A histidine on a helix, flanked by a phenylalanine and a leucine, marks the site addressed here on a bacterial DNA topoisomerase type IA zinc finger domain-containing protein.

Target sequence: MRKTEFCNHYQAMSDHDECKIGVPYEKFIGLSYDQRPCFLRGCGPAPGGCEHQIFPTPDEIAIREAEMNKRYERMGKARKSIEFHLGGPWKRGTPGASGSIPCPNCDGTLRFSRAGYNGHIHAGCTTPNCCAWME

Starting nanobody (VHH): EVQLVESGGGLVQTGGSLRLSCTASGSISGINSIGWYRQVPGTQYELVAGITRGGRILYEDSVKGRFTISRDNAKNTLYLQMNSLKPEDTGMYYCAGYRAARGGFSWGQGTQVTVSS

The predicted pose of the binder on its target:
Amino acid sequence: MRKTEFCNHYQAMSDHDECKIGVPYEKFIGLSYDQRPCFLRGCGPAPGGCEHQIFPTPDEIAIREAEMNKRYERMGKARKSIEFHLGGPWKRGTPGASGSIPCPNCDGTLRFSRAGYNGHIHAGCTTPNCCAWME
Amino acid sequence: EVQLVESGGGLVQTGGSLRLSCTASGSISGINSIGWYRQVPGTQYELVAGITRGGRILYEDSVKGRFTISRDNAKNTLYLQMNSLKPEDTGMYYCAGYRAARGGFSWGQGTQVTVSS
């Protein structure tokens, strides 16, 4: 999968994208995604770019990726612990359950629920910024 | 309410063996999973070995092949046989069980295991 880097001013919203410092969207009408100065994909931004563009350095990208991977790893360990204590993966007919178990990522408490209807897990650790998710 | 009481900890030399026991007081019906956790101070509780009501067993990777968990349901007792002990196995070992009906985790008081070189 091709990696796309974004200018530090780029912000994705739920129903649109915008520039945090207010460069108007109209300036980029008619450009493909890869041609806009807000995105860096292989060939770099379009000629004539944006005077305000700032892209993360390779080191900043690596840090962000490591943080994302660490977050996923923490979630995965927590999810596996919940599944073990609940007797295994959810399957149709399994009753809903909720409770608390030791967090596998820190010395805190992992609070959770697993829905009986679909097996979706909502979980969070009592330690701030440790792990939390909803499925 | 179920109380869990551990025994069998102590001081042992590298390469030695210990057998931990955990006896449940009261009814064990409703305990979905029970196991042994260990803690090095200042770190997370590590699930060393666990067994579910249905017999599914889990071991932490570093103890596989050296530790064996077993359960005697008639005696309400959980065992952890620890062989080929290493200094890295030193820690406080807790018997703990999860009860889905109560939504909670019951802990024993812990038993110290110290492995000297």

Every structure and outcome comes from comparing computed models of the interface, and none is measured. Numbering runs sequentially along each chain, without an antibody scheme.

At the outset, the nanobody's CDR1 and CDR2 loops meet target His85 and Phe84, while CDR3 lies between His85 and the target strand running from Ala97 to Pro102. Each round makes changes to the parent sequence, the best nanobody so far.

Q: Is the T52V/F105P variant predicted to be a stronger binder than the starting sequence?

A: No, far weaker. In the parent, Thr52 rests against target Phe84, and Phe105 covers target His85, Ile101 and Pro102. The variant cannot be placed reliably. Proline removes an aromatic ring and constrains the backbone, which may disrupt CDR3, but the valine could also contribute.

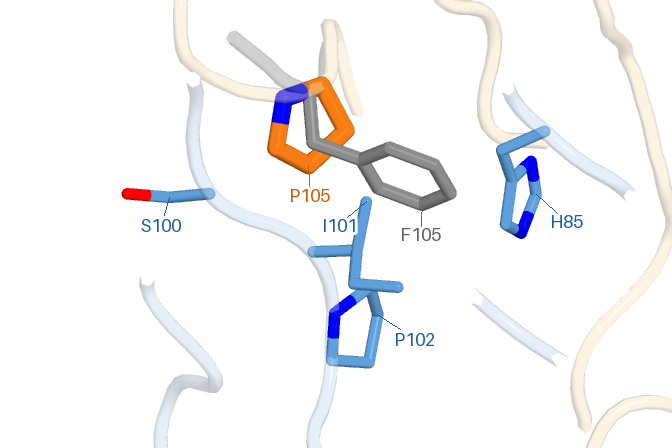
F105P overlaid on the parent's pose, with the old side chain gray, the new one orange, and target His85, Ser100, Ile101 and Pro102 blue. Dashes in these pictures mark polar contacts in a single prediction; some don't hold up in repeat predictions, and the text doesn't count them.

Q: Which better describes T52N/Y98F: a stronger predicted binder than the parent, or a weaker one?

A: A far stronger one, and both changes carry forward. Asn52 keeps the threonine's contact with target Phe84, adds a hydrogen bond to its backbone and reaches target Gly87. An amide plausibly suits the exposed backbone at this helix end. Phe98, lacking the tyrosine hydroxyl, gives up a hydrogen bond to the backbone of target Ser98. It also leaves target Leu86 but stays against His85, Ile101 and Phe112. Either change, or both, could supply the gain.

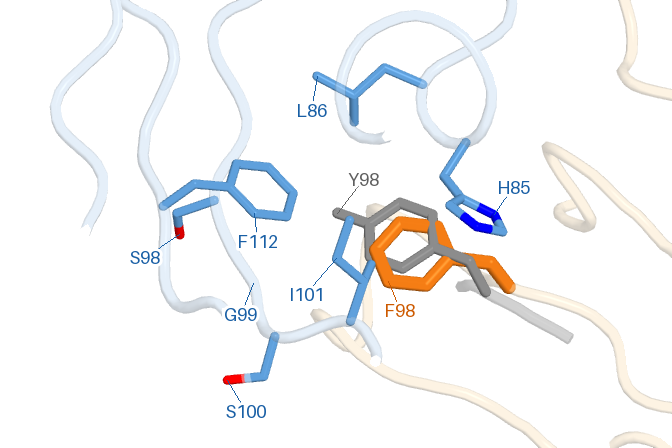
Y98F among target His85, Leu86, Ser98, Ile101 and Phe112.

Q: Would N52Y/L58R be preferred over the parent sequence for engaging the target?

A: No, the parent is predicted to bind far better. Its Asn52 and Leu58 both lean on target Phe84, and the variant finds no dependable placement. Losing the amide's hydrogen bond, crowding the helix with tyrosine or replacing a nonpolar contact with a charge could each be responsible.

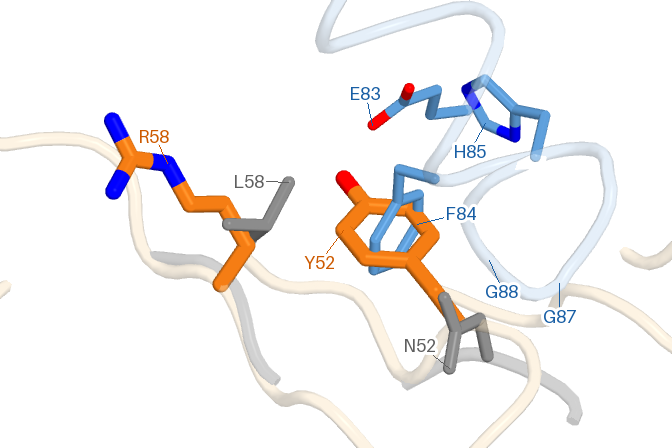
N52Y/L58R overlaid on the parent's pose, near target Glu83, Phe84, His85 and Gly87.

Q: Is S33G/F98Y expected to bind more strongly than the parent?

A: No, far more weakly. Ser33 touches target Phe84 and hydrogen-bonds to His85, whereas glycine only grazes them. Tyr98 regains target Leu86 and Ser98, but binder Gly103 loses its backbone hydrogen bond with target Ser100. The restored contacts apparently do not offset the losses on helix and strand.

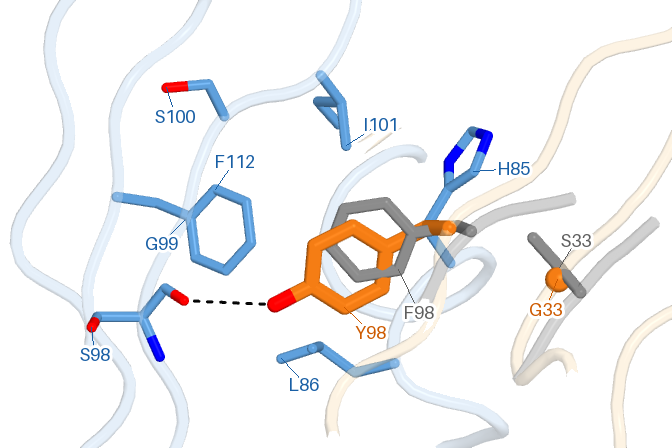
S33G/F98Y with target His85, Leu86, Ser98 and Ser100.

Q: Is F98W/F105I better described as a stronger or a weaker binder than the parent?

A: A far weaker one, by prediction. The parent's two phenylalanines share target His85 and Ile101, and the variant has no trustworthy bound structure. A larger ring beside a smaller, branched side chain may fit this surface poorly, though their effects cannot be separated.

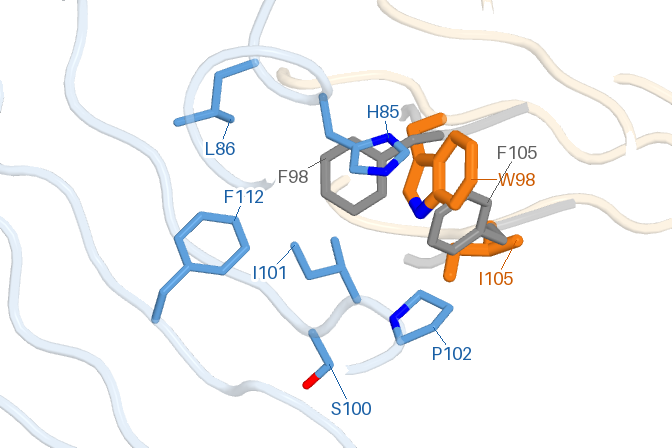
F98W/F105I overlaid on the parent's pose, by target His85, Ile101, Pro102 and Phe112.

Q: Would R53S/G104Q be preferred over the parent?

A: Yes, it is predicted to bind better and becomes the parent sequence. Arg53 skims target Gly87, and serine skims both Leu86 and Gly87. Binder position 104 only brushes target Ser100 before and after. Binder Phe98 gains contact with target Gly99, but these small differences do not clearly explain the improvement.

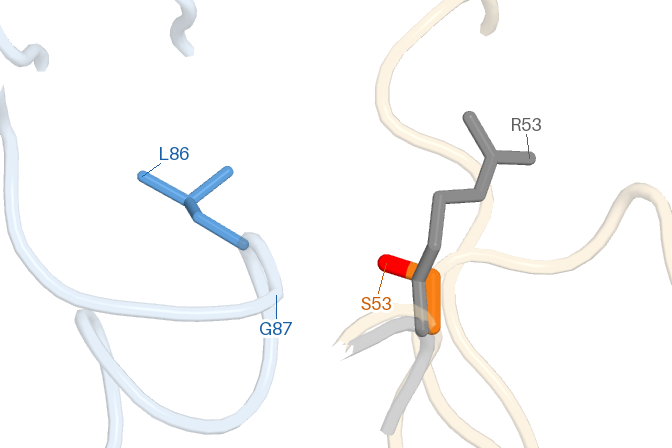
R53S beside target Leu86 and Gly87.

Q: Is G50M/G103L a stronger predicted binder than the parent?

A: No, weaker. Met50 reaches target Phe84 and His85, where glycine scarcely meets Phe84, and Leu103 keeps the backbone bond with target Ser100. However, binder Tyr37 loses its hydrogen bond to His85 while gaining contact with target Pro102. The added bulk may disturb the fit around the histidine.

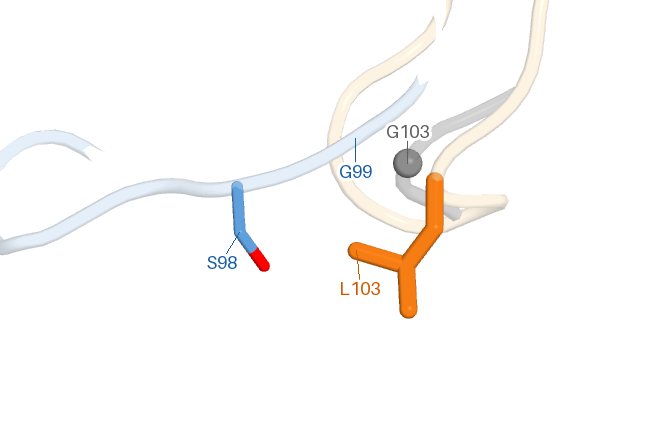
G103L beside target Ser98 and Gly99.

Q: Which describes I51L/A100R: stronger than the parent, or weaker?

A: Neither; its predicted binding is about equivalent, so the parent stays. Binder position 51 hardly meets target Phe84 with either side chain. Arg100 trades alanine's faint contacts with target Leu86 and Ser98 for a firmer one with Ala97, while binder Tyr37 loses its bond to His85.

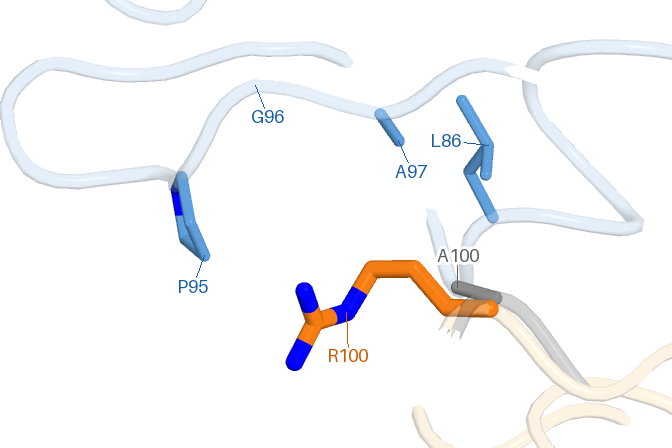
A100R near target Leu86, Pro95, Gly96 and Ala97.

Q: Would S33L be preferred over the parent for engaging the target?

A: No, the parent is expected to bind far better. Ser33 sits against target Phe84 and His85 and hydrogen-bonds to the histidine. Leucine cannot make that side-chain bond, and its branched shape may fit badly. With no reliable placement the cause is uncertain, but this single change accounts for the drop.

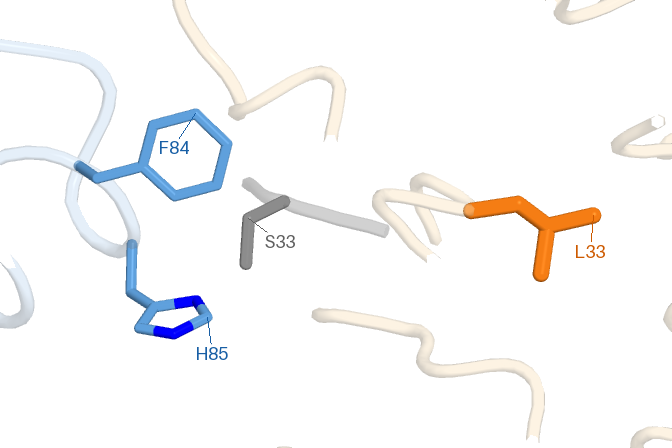
S33L overlaid on the parent's pose, beside target Phe84 and His85.

Q: Is G54S predicted to be a stronger binder than the parent?

A: No, about equivalent, and it is not kept. Serine turns a glancing contact with target Gly87 into a hydrogen bond to its backbone. Meanwhile binder Tyr37 gains target Pro102, and binder Arg56 leaves target Phe84. The new bond may do little more than replace one with water.

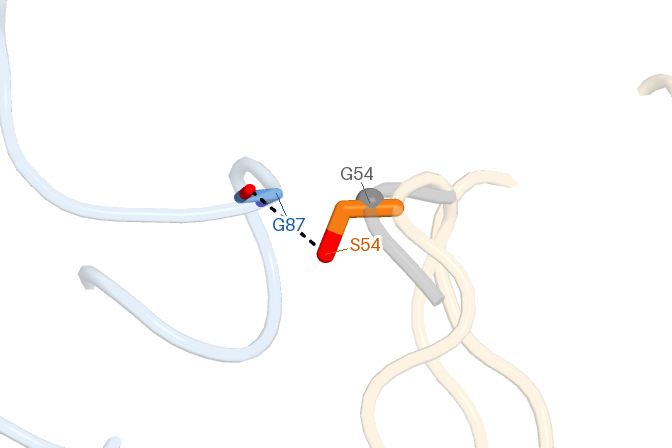
G54S beside target Gly87.

Q: Is I51T better described as a stronger or a weaker binder than the parent?

A: Neither; it is modelled as roughly equivalent, and the parent stays. Threonine, like isoleucine, only grazes target Phe84, suggesting that this side chain contributes little directly. Binder Tyr37 loses its bond to target His85 without evident cost.

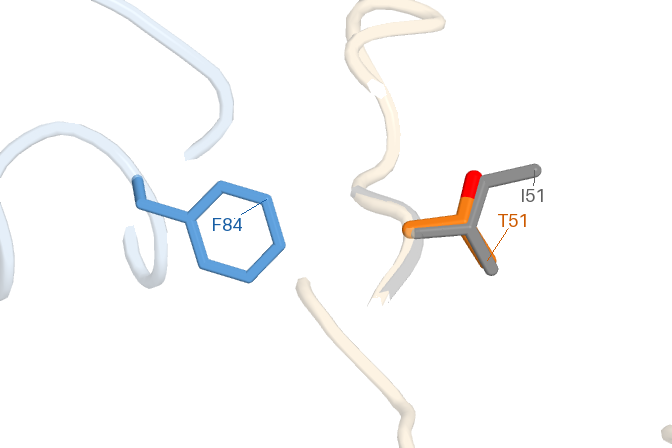
I51T near target Phe84.

Q: Would N32A/Q104H be preferred over the parent?

A: No, the parent binds better in the prediction. Asn32 lightly borders target Phe84 through Gly87, while alanine settles against Leu86. His104 loses glutamine's faint contact with target Ser100. Binder Tyr37 again loses its His85 bond, but so it does in neutral rounds, leaving this decline without a clear explanation.

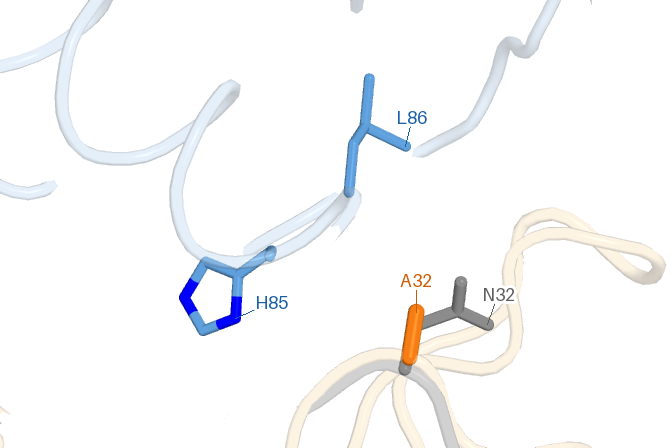
N32A beside target His85 and Leu86.

Q: Is F105L expected to be a stronger binder than the parent?

A: Yes, stronger, and it carries forward. Phe105 spans target His85, Ile101 and Pro102, whereas leucine retains only Pro102. Elsewhere, binder Asn32 now lies against target Leu86 and hydrogen-bonds to its backbone, and binder Tyr37 gains Pro102. Binder Ser33 loses its bond to His85, and Phe98 leaves target Gly99. The smaller side chain may let the surrounding loops settle more favorably.

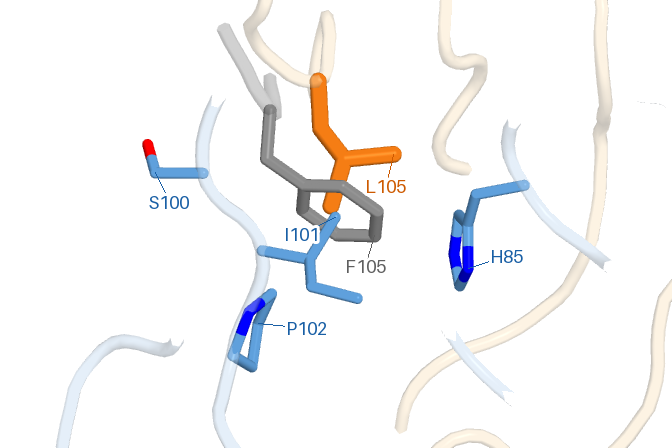
F105L with target His85, Ser100, Ile101 and Pro102.

Q: Which better describes I31L/S33F: a stronger predicted binder than the parent, or a weaker one?

A: A stronger one, and both changes are kept. Binder position 31 has no lasting target contact either way. Phe33 meets target Phe84 and His85 as serine does, and binder Gln44 gains a hydrogen bond to the backbone of target Cys106. With serine's hydrogen bond already absent, a flat ring may suit these two target rings better, although the round does not isolate it.

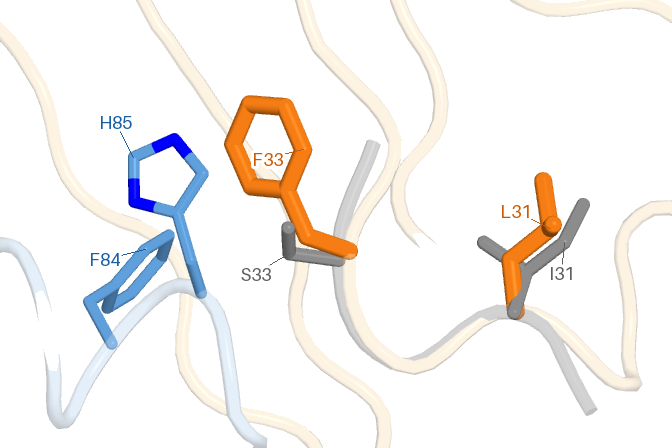
I31L/S33F with target Phe84 and His85.

Q: Would F33L/G103Y be preferred over the parent for engaging the target?

A: No, the parent is predicted to bind far better. Its Phe33 covers target Phe84 and His85, and its Gly103 pairs with the backbone of target Ser100. The variant has no credible placement. Leucine at 33 already fares badly alone, so tyrosine's share is unknown.

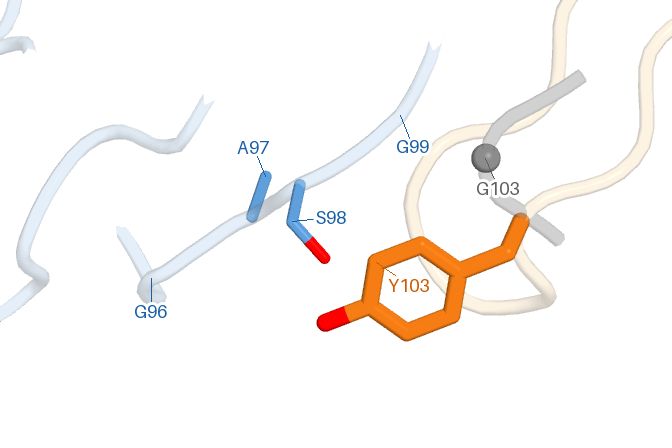
G103Y overlaid on the parent's pose, along target Gly96, Ala97, Ser98 and Gly99.

Q: Is I57T/G103D a stronger predicted binder than the parent?

A: No, far weaker. Thr57 loses isoleucine's slight contact with target Phe84. The nanobody shifts, with Asp103 forming a salt bridge to target Arg71 in place of glycine's backbone bond to Ser100. Binder Phe98 leaves target His85 and Ile101, a loss the new charge pair apparently cannot repay.

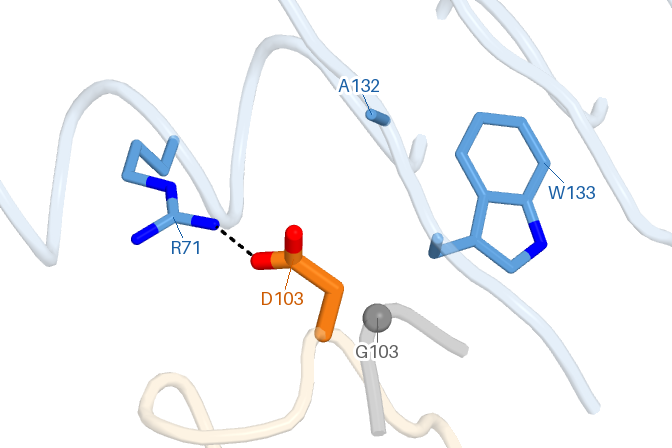
G103D with the parent overlaid on the new pose, near target Arg71, Ala132 and Trp133.

The best design overall carries I31L/S33F/T52N/R53S/Y98F/G104Q/F105L. It has a confidently modelled interface and is predicted to bind far better than the start.

Final sequence: EVQLVESGGGLVQTGGSLRLSCTASGSISGLNFIGWYRQVPGTQYELVAGINSGGRILYEDSVKGRFTISRDNAKNTLYLQMNSLKPEDTGMYYCAGFRAARGQLSWGQGTQVTVSS

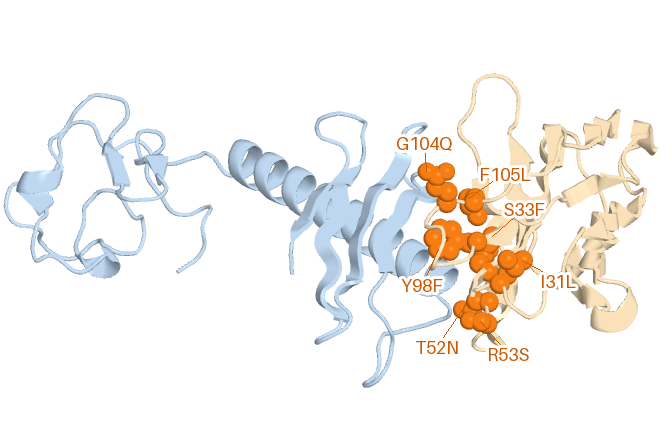
The final complex, with the target pale blue, the binder pale orange and the side chains that differ from the start as orange spheres.

The predictions favor a binder that holds both helix and strand. At the helix, they favor an aromatic ring at binder position 33 against target Phe84 and His85, a nonpolar Leu58 beside Phe84, and asparagines at 32 and 52 bonding to the target backbone. Toward the strand, they favor binder Phe98 against target His85 and Ile101, Gly103 paired with target Ser100, and leucine over phenylalanine at 105. Framework Tyr37, Tyr45 and Trp107 join that leucine around target Pro102.

The clearest thing to avoid is leucine at 33. The predictions also disfavor glycine at 33, tyrosine at 52, tryptophan at 98, proline or isoleucine at 105, and bulk or charge at 103, though each of these appears only alongside another change.